# Fitting a minibinder to L-rhamnose mutarotase

The binder covers a helix and the following loop on L-rhamnose mutarotase from Zhihengliuella. This surface mixes acidic side chains with small alanines, glutamines and exposed backbone.

Target: MDATSGTIAGLVELGPEVTTTRACFLLHIRPERLAEYVEVHQRVWPRMLDALRRHGWRNYTLFLREDDGLVVGYFEADDVAAAQAAMDADPVNAEWQAEMAQFFVEDSVQEALLPYFRLPE

Starting binder: GIREFIRELERAMESASPEMQGILREIIIVLEKADKDKDKRKGILSYIKTKKLRARAAGLDSEEIRRLLDRIIEELRNQ

The 79-residue binder meets it mainly through helices 2 and 3. Mutations are always in the binder, and residues numbered above 79 are always the target's. Every structure and outcome here is computed, not measured. Each candidate is built on and compared with the current lead, initially the starting binder.

## The acidic helix and neighbouring loop

E26 lies against A89, A94 and the like-charged D88, while R54 salt-bridges D88 and hydrogen-bonds to Q110. Is the candidate with E26→D and R54→V a stronger binder?

Prediction: No, weaker. Its placement is uncertain, but aspartate keeps the negative charge and valine cannot form arginine's bonds.

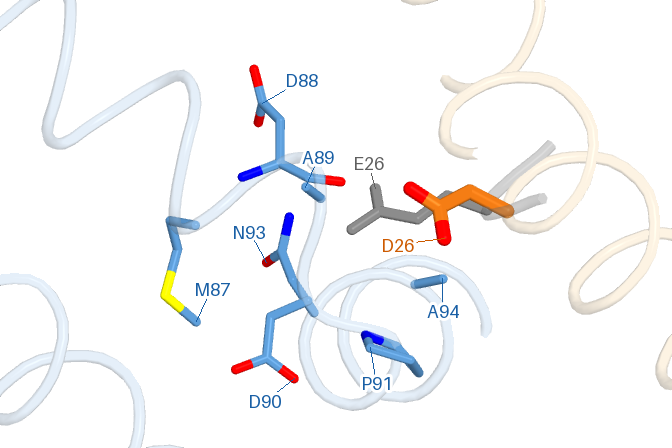
E26→D beside target D88, A89 and A94, with the old side chain gray, the new orange and target residues blue. In every panel, a dashed line is a polar contact in that particular model; some don't hold up in repeat predictions, and the text doesn't count them.

S46 touches F104 and hydrogen-bonds to S108. What should we expect from S46→N?

Prediction: Binding is likely impaired. No reliable pose emerges to show why asparagine fares poorly in this setting.

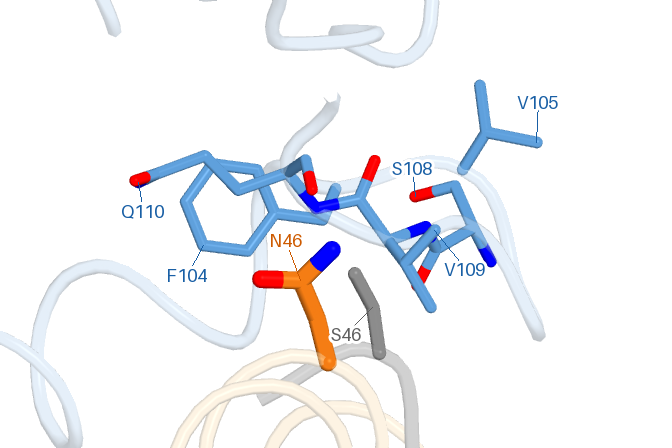
S46→N beside target F104, V105 and S108.

E26 sits by D88, K42 grazes E106, K49 pairs with D107, and R54 pairs with D88. Do E26→Y, K42→I, K49→R and R54→A give the target a stronger partner?

Prediction: No, a weaker one. Losing two positive charges may matter on this acidic surface, though the new contacts are unclear.

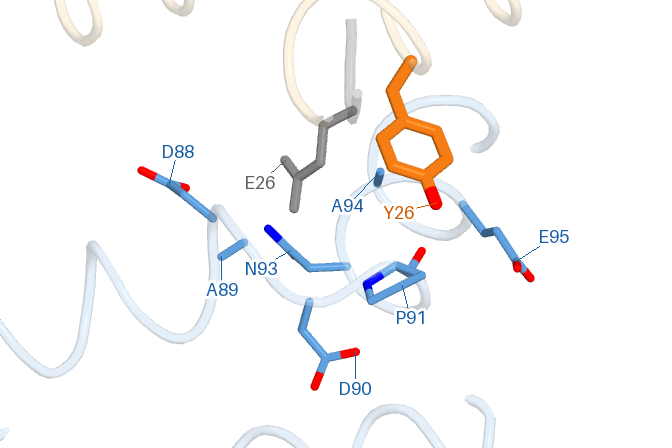
E26→Y near target D88, A89 and A94.

E26 touches A94, V30 meets A98, I44 brushes A101, and Y47 rests on Q97. Do E26→D, V30→T, I44→Q and Y47→Q hurt or help?

Prediction: They hurt. The pose is doubtful, but more polar side chains may cover the target's alanines less well.

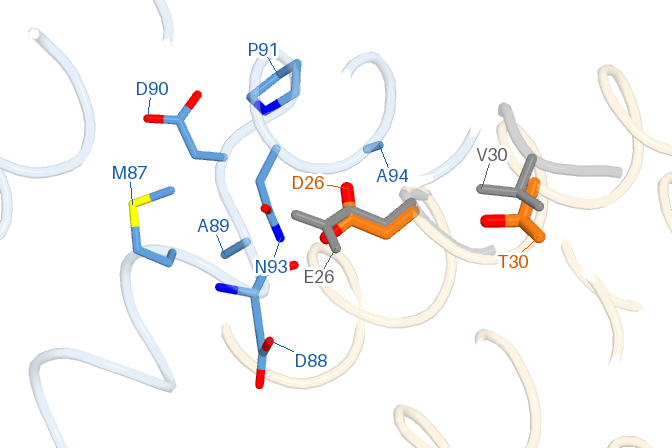
E26→D and V30→T overlaid on the earlier pose, with target D88, A89 and A94.

I44 skims A101, S46 bonds to S108, and K51 salt-bridges D88. Could I44→F, S46→R and K51→I tighten the hold?

Prediction: No, it loosens. Crowding near the loop is possible, but there is no dependable structure to confirm it.

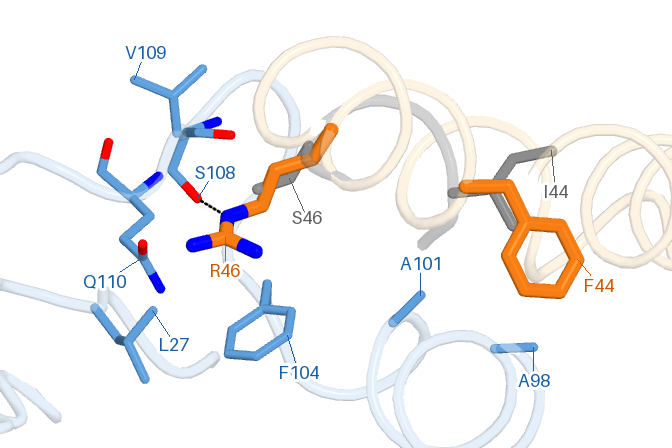
S46→R and I44→F with target A101, F104 and S108.

K33 lies against E95 and A98, Y47 meets Q97, and R77 in helix 4 pairs with D107. Do K33→N, Y47→Q and R77→Y make a stronger binder?

Prediction: No, a weaker one. Its contacts are unresolved, though lost positive charge or lost aromatic packing on Q97 could contribute.

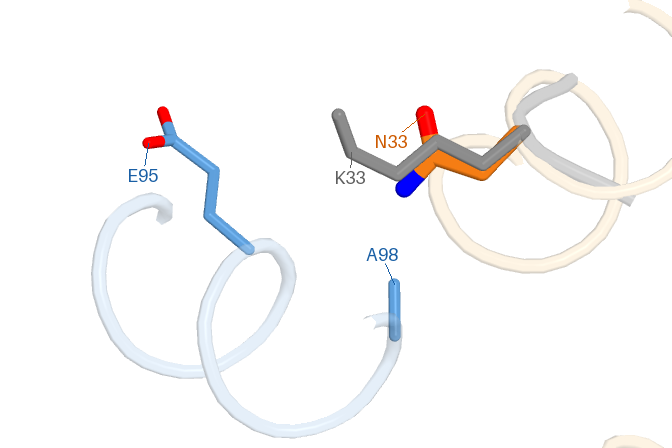
K33→N overlaid on the earlier pose beside target E95 and A98.

I23 only just reaches D88, which R54 salt-bridges. What outcome should I23→K with R54→Q have?

Prediction: Likely comparable binding, with an uncertain pose. The new lysine might offset the charge lost with arginine.

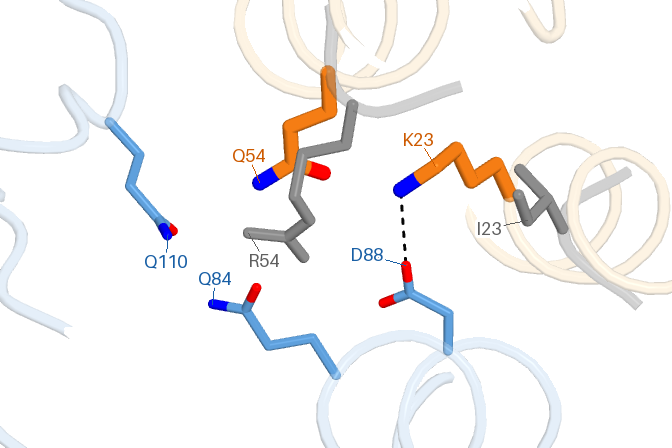
R54→Q and I23→K with target Q84, D88 and Q110.

I29 touches A94, K40 pairs with E99, L45 meets D107, and Y47 meets Q97. Do I29→K, K40→R, L45→F and Y47→W offer a stronger partner?

Prediction: No, a weaker one. Without a trustworthy pose, the cause stays open. The starting binder remains the current lead.

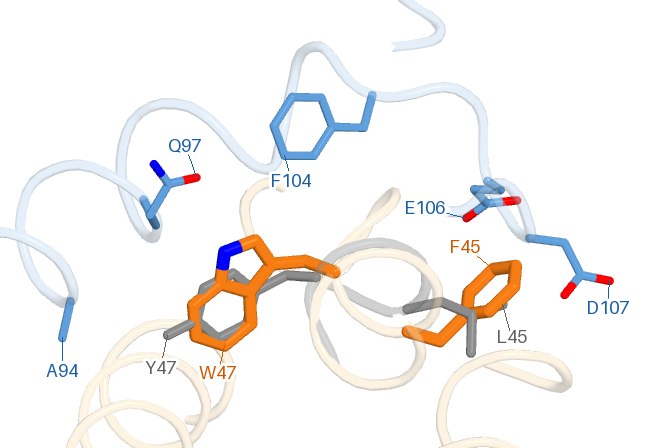
Y47→W and L45→F overlaid on the earlier pose near target Q97, F104 and D107.

E26 hydrogen-bonds to the backbone of A89 and D90, with its charge close to D88. Does E26→N alone hurt or help?

Prediction: It helps greatly, and this becomes the current lead. N26 bonds to the backbone of D88 and D90 and still touches A94. A neutral amide probably preserves hydrogen bonding while relieving repulsion. The earlier tyrosine is also neutral, but it is bulkier and comes with other mutations.

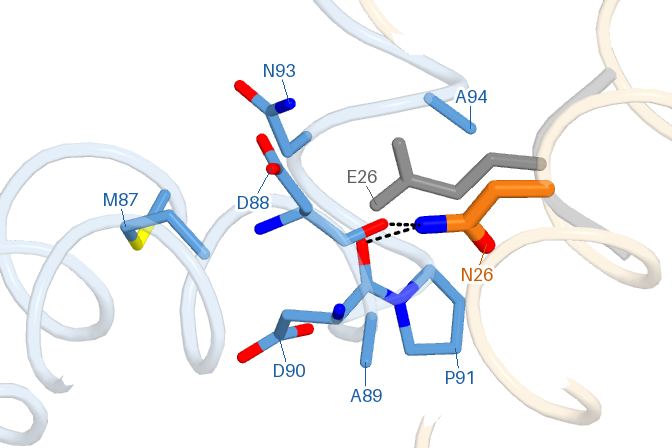
E26→N beside target D88, D90 and A94.

## Along binder helices 2 and 3

G22 scarcely meets D88 and A89, while S46 now bonds to V105 and S108. Could G22→K with S46→N give a tighter hold?

Prediction: Yes, tighter, and both carry forward. K22 rests on A89, and N46 lies against F104, S108 and V109, bonding to S108. K42 gains a salt bridge with E106, while L53 leaves V109. Since S46→N alone impairs the starting binder, either its effect depends on context or K22 outweighs it.

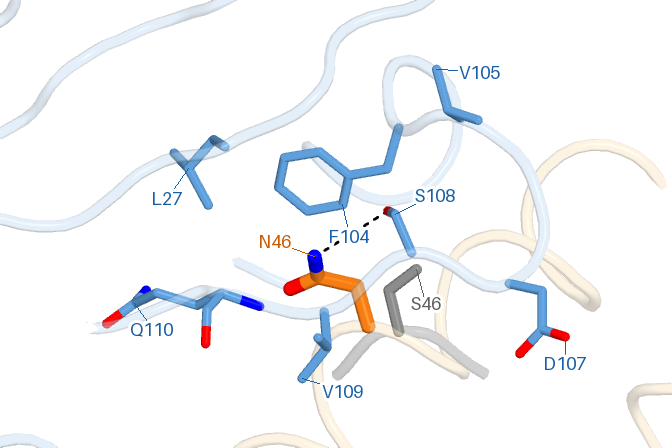
S46→N with target F104, S108 and V109.

K40 salt-bridges E99, Y47 covers A94 and Q97, and K51 salt-bridges D88. What do we expect from K40→L, Y47→F and K51→L?

Prediction: Likely improved binding, and all three join the current lead. F47 keeps the ring's contacts, L51 touches D88, and L40 brushes A98 and A101. Nonpolar groups cost less to remove from water, which may compensate for the lost salt bridges.

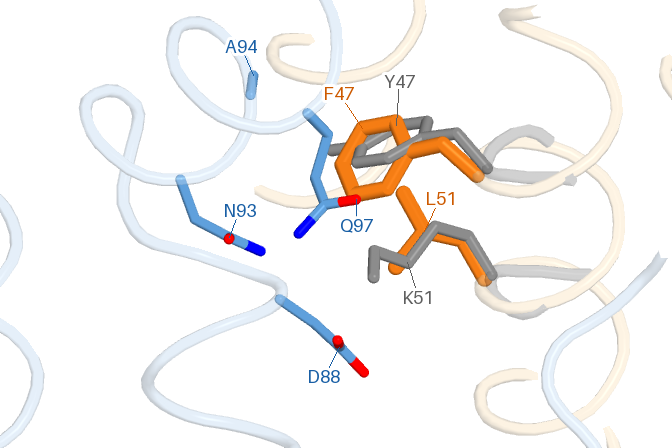
Y47→F and K51→L with target D88, A94 and Q97.

I23 grazes D88, I29 covers P91 and A94, and R54 engages Q84, D88 and Q110. Do I23→V, I29→L and R54→P make a stronger partner?

Prediction: No, a far weaker one, with no reliable placement. Proline is a plausible cause, since it removes arginine's bonds and can disrupt helix 3.

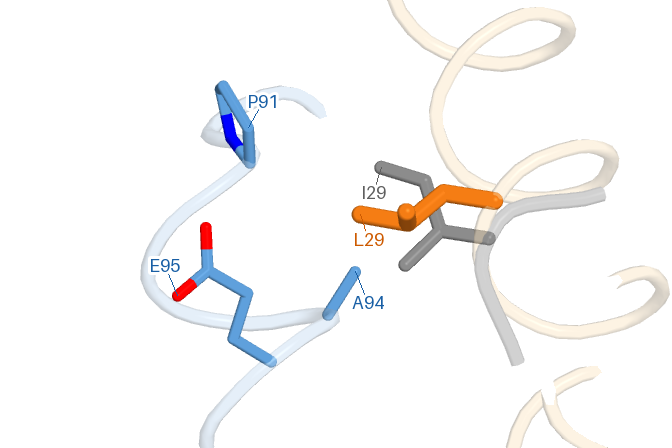
I29→L beside target P91, A94 and E95.

T50 touches Q110 and bonds to its backbone, while L9, R25 and Q79 have no lasting target contact. Do L9→V, R25→N, T50→L and Q79→N hurt or help?

Prediction: They help, and all four are kept. L50 covers V109 and Q110, L40 settles against A101 and Q102, and N46 gains a backbone bond to V105 while leaving F104 and V109. Leucine's nonpolar packing may explain the gain, but it is not tested alone.

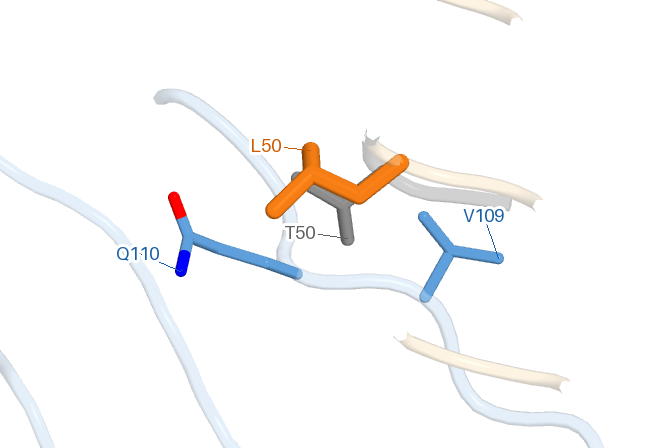
T50→L beside target V109 and Q110.

V30 touches A94, L40 meets A101 and Q102, L45 skims D107, and F47 covers A94 and Q97. Could V30→I, L40→F, L45→M and F47→M tighten the hold?

Prediction: No, it is far looser. I30 and F40 reach more of the target helix, but M47 leaves A94 and N46 loses a backbone bond to D107. Added bulk or the missing ring at 47 may disturb the fit.

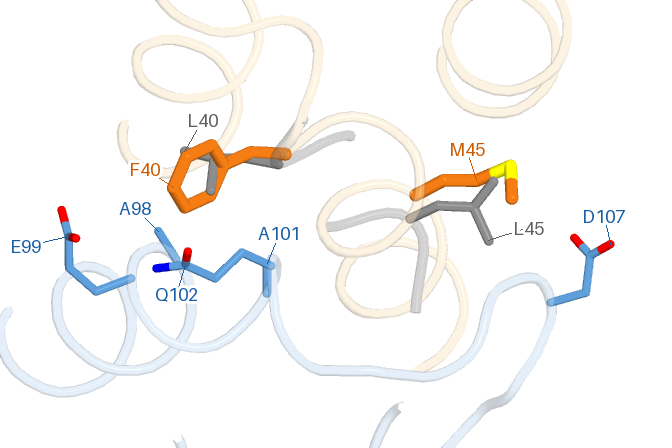
L40→F and L45→M with target A98, A101, Q102 and D107.

## The loop edge and the surrounding scaffold

Neither S15 nor L53 touches the target consistently. Is the candidate with S15→T and L53→E a stronger binder?

Prediction: No, it binds about as well. E53 merely brushes V109, and the current lead stays.

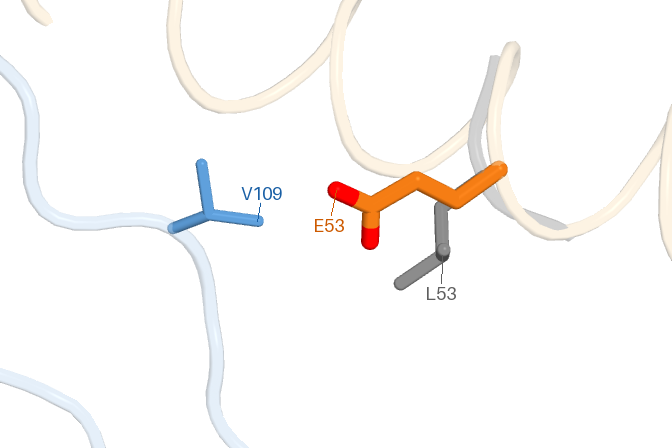
L53→E near target V109.

F5 and I28 also lack persistent target contacts. What should F5→Y and I28→V do?

Prediction: Binding is likely comparable. Neither conservative replacement engages the target, and neither is kept.

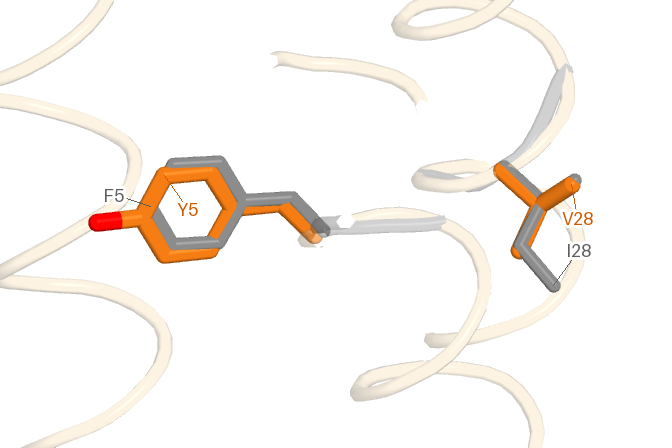
F5→Y and I28→V, with no target residue close enough to draw.

K42 pairs with E106, G43 skims A101 and F104, N46 bonds to the backbone of V105, D107 and S108, and R54 pairs with D88. Do K42→Q, G43→W, N46→V and R54→N give a stronger partner?

Prediction: No, a far weaker one. The pose is uncertain, but valine's side chain cannot hydrogen-bond, neutral amides cannot form salt bridges, and tryptophan may crowd the loop.

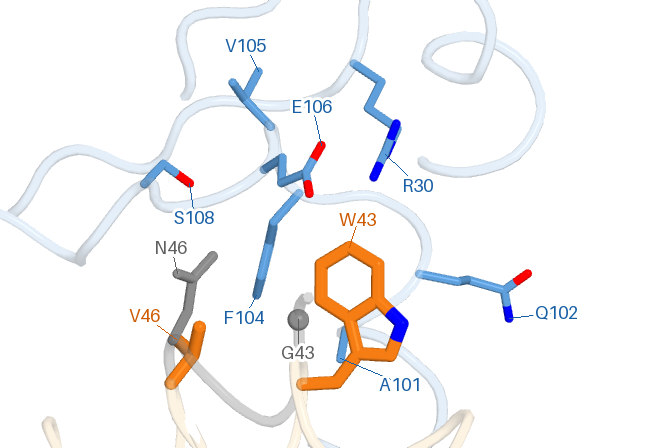
N46→V and G43→W with target A101, F104, V105 and S108.

I23 brushes D88, G43 skims A101 and F104, and R77 salt-bridges D107. Do I23→M, G43→P and R77→K hurt or help?

Prediction: Neither, so none is kept. M23 still grazes D88, P43 takes over from L40 against A101, and K77 lets go of D107. That salt bridge may be dispensable, or its loss offset.

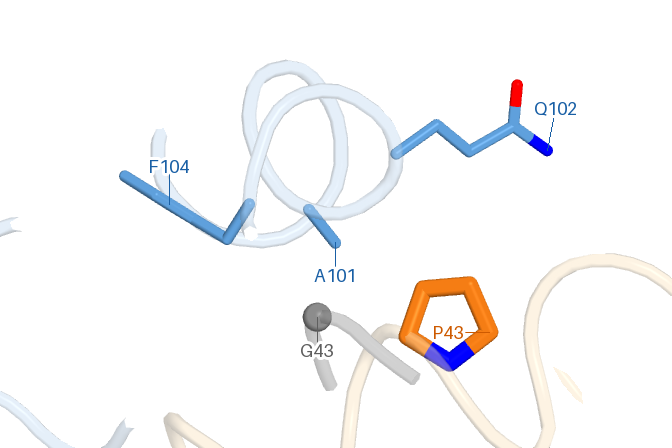
G43→P beside target A101, Q102 and F104.

Like S15 and L53, R56 has no regular partner on the target. Could S15→T, L53→E and R56→S tighten the hold?

Prediction: No, it stays similar. The replacements make no lasting contacts either, and are not kept.

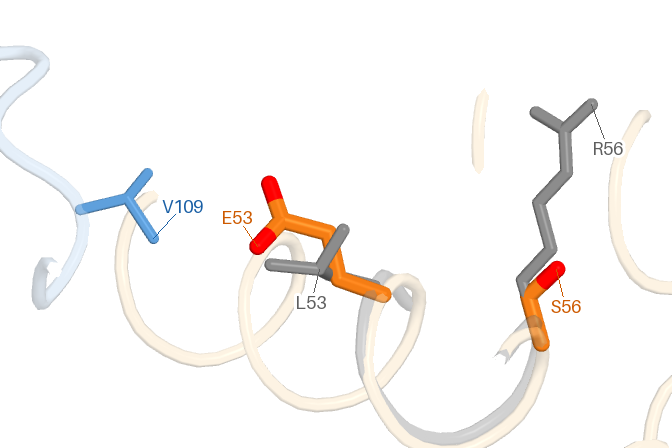
L53→E and R56→S with target V109.

## The whole interface

The best design carries L9→V, G22→K, R25→N, E26→N, K40→L, S46→N, Y47→F, T50→L, K51→L and Q79→N. It is predicted to bind far better than the start, with a confidently modelled interface.

Final binder: GIREFIREVERAMESASPEMQKILNNIIIVLEKADKDKDLRKGILNFIKLLKLRARAAGLDSEEIRRLLDRIIEELRNN

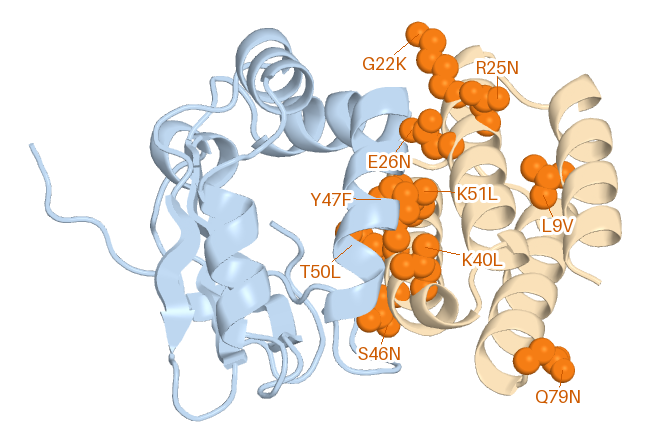
The final complex, with the target pale blue, the binder pale orange and mutated side chains as orange spheres.

What does this target want? Along its helix, the predictions most clearly favor a neutral amide at binder position 26, bonding to backbone beside D88. They also favor moderately sized nonpolar cover, with I29, V30 and F47 around A94, L40 against A101, and L51 beside D88. K22 extends the contact to A89.

Along the loop, the favored arrangement has N46 bonding to backbone and L50 covering V109 and Q110. Positive side chains meet the acids, with K42 at E106, K49 at D107 and, back on the helix, R54 at D88. Support for these comes from combined mutations and modelled contacts, and N46 is unfavorable on its own in the starting binder.

The predictions argue against an acid at 26. More tentatively, they disfavor proline at 54, bulky aromatics at 40 or 43, losing the ring at 47, and removing the loop's hydrogen-bonding and charged partners together.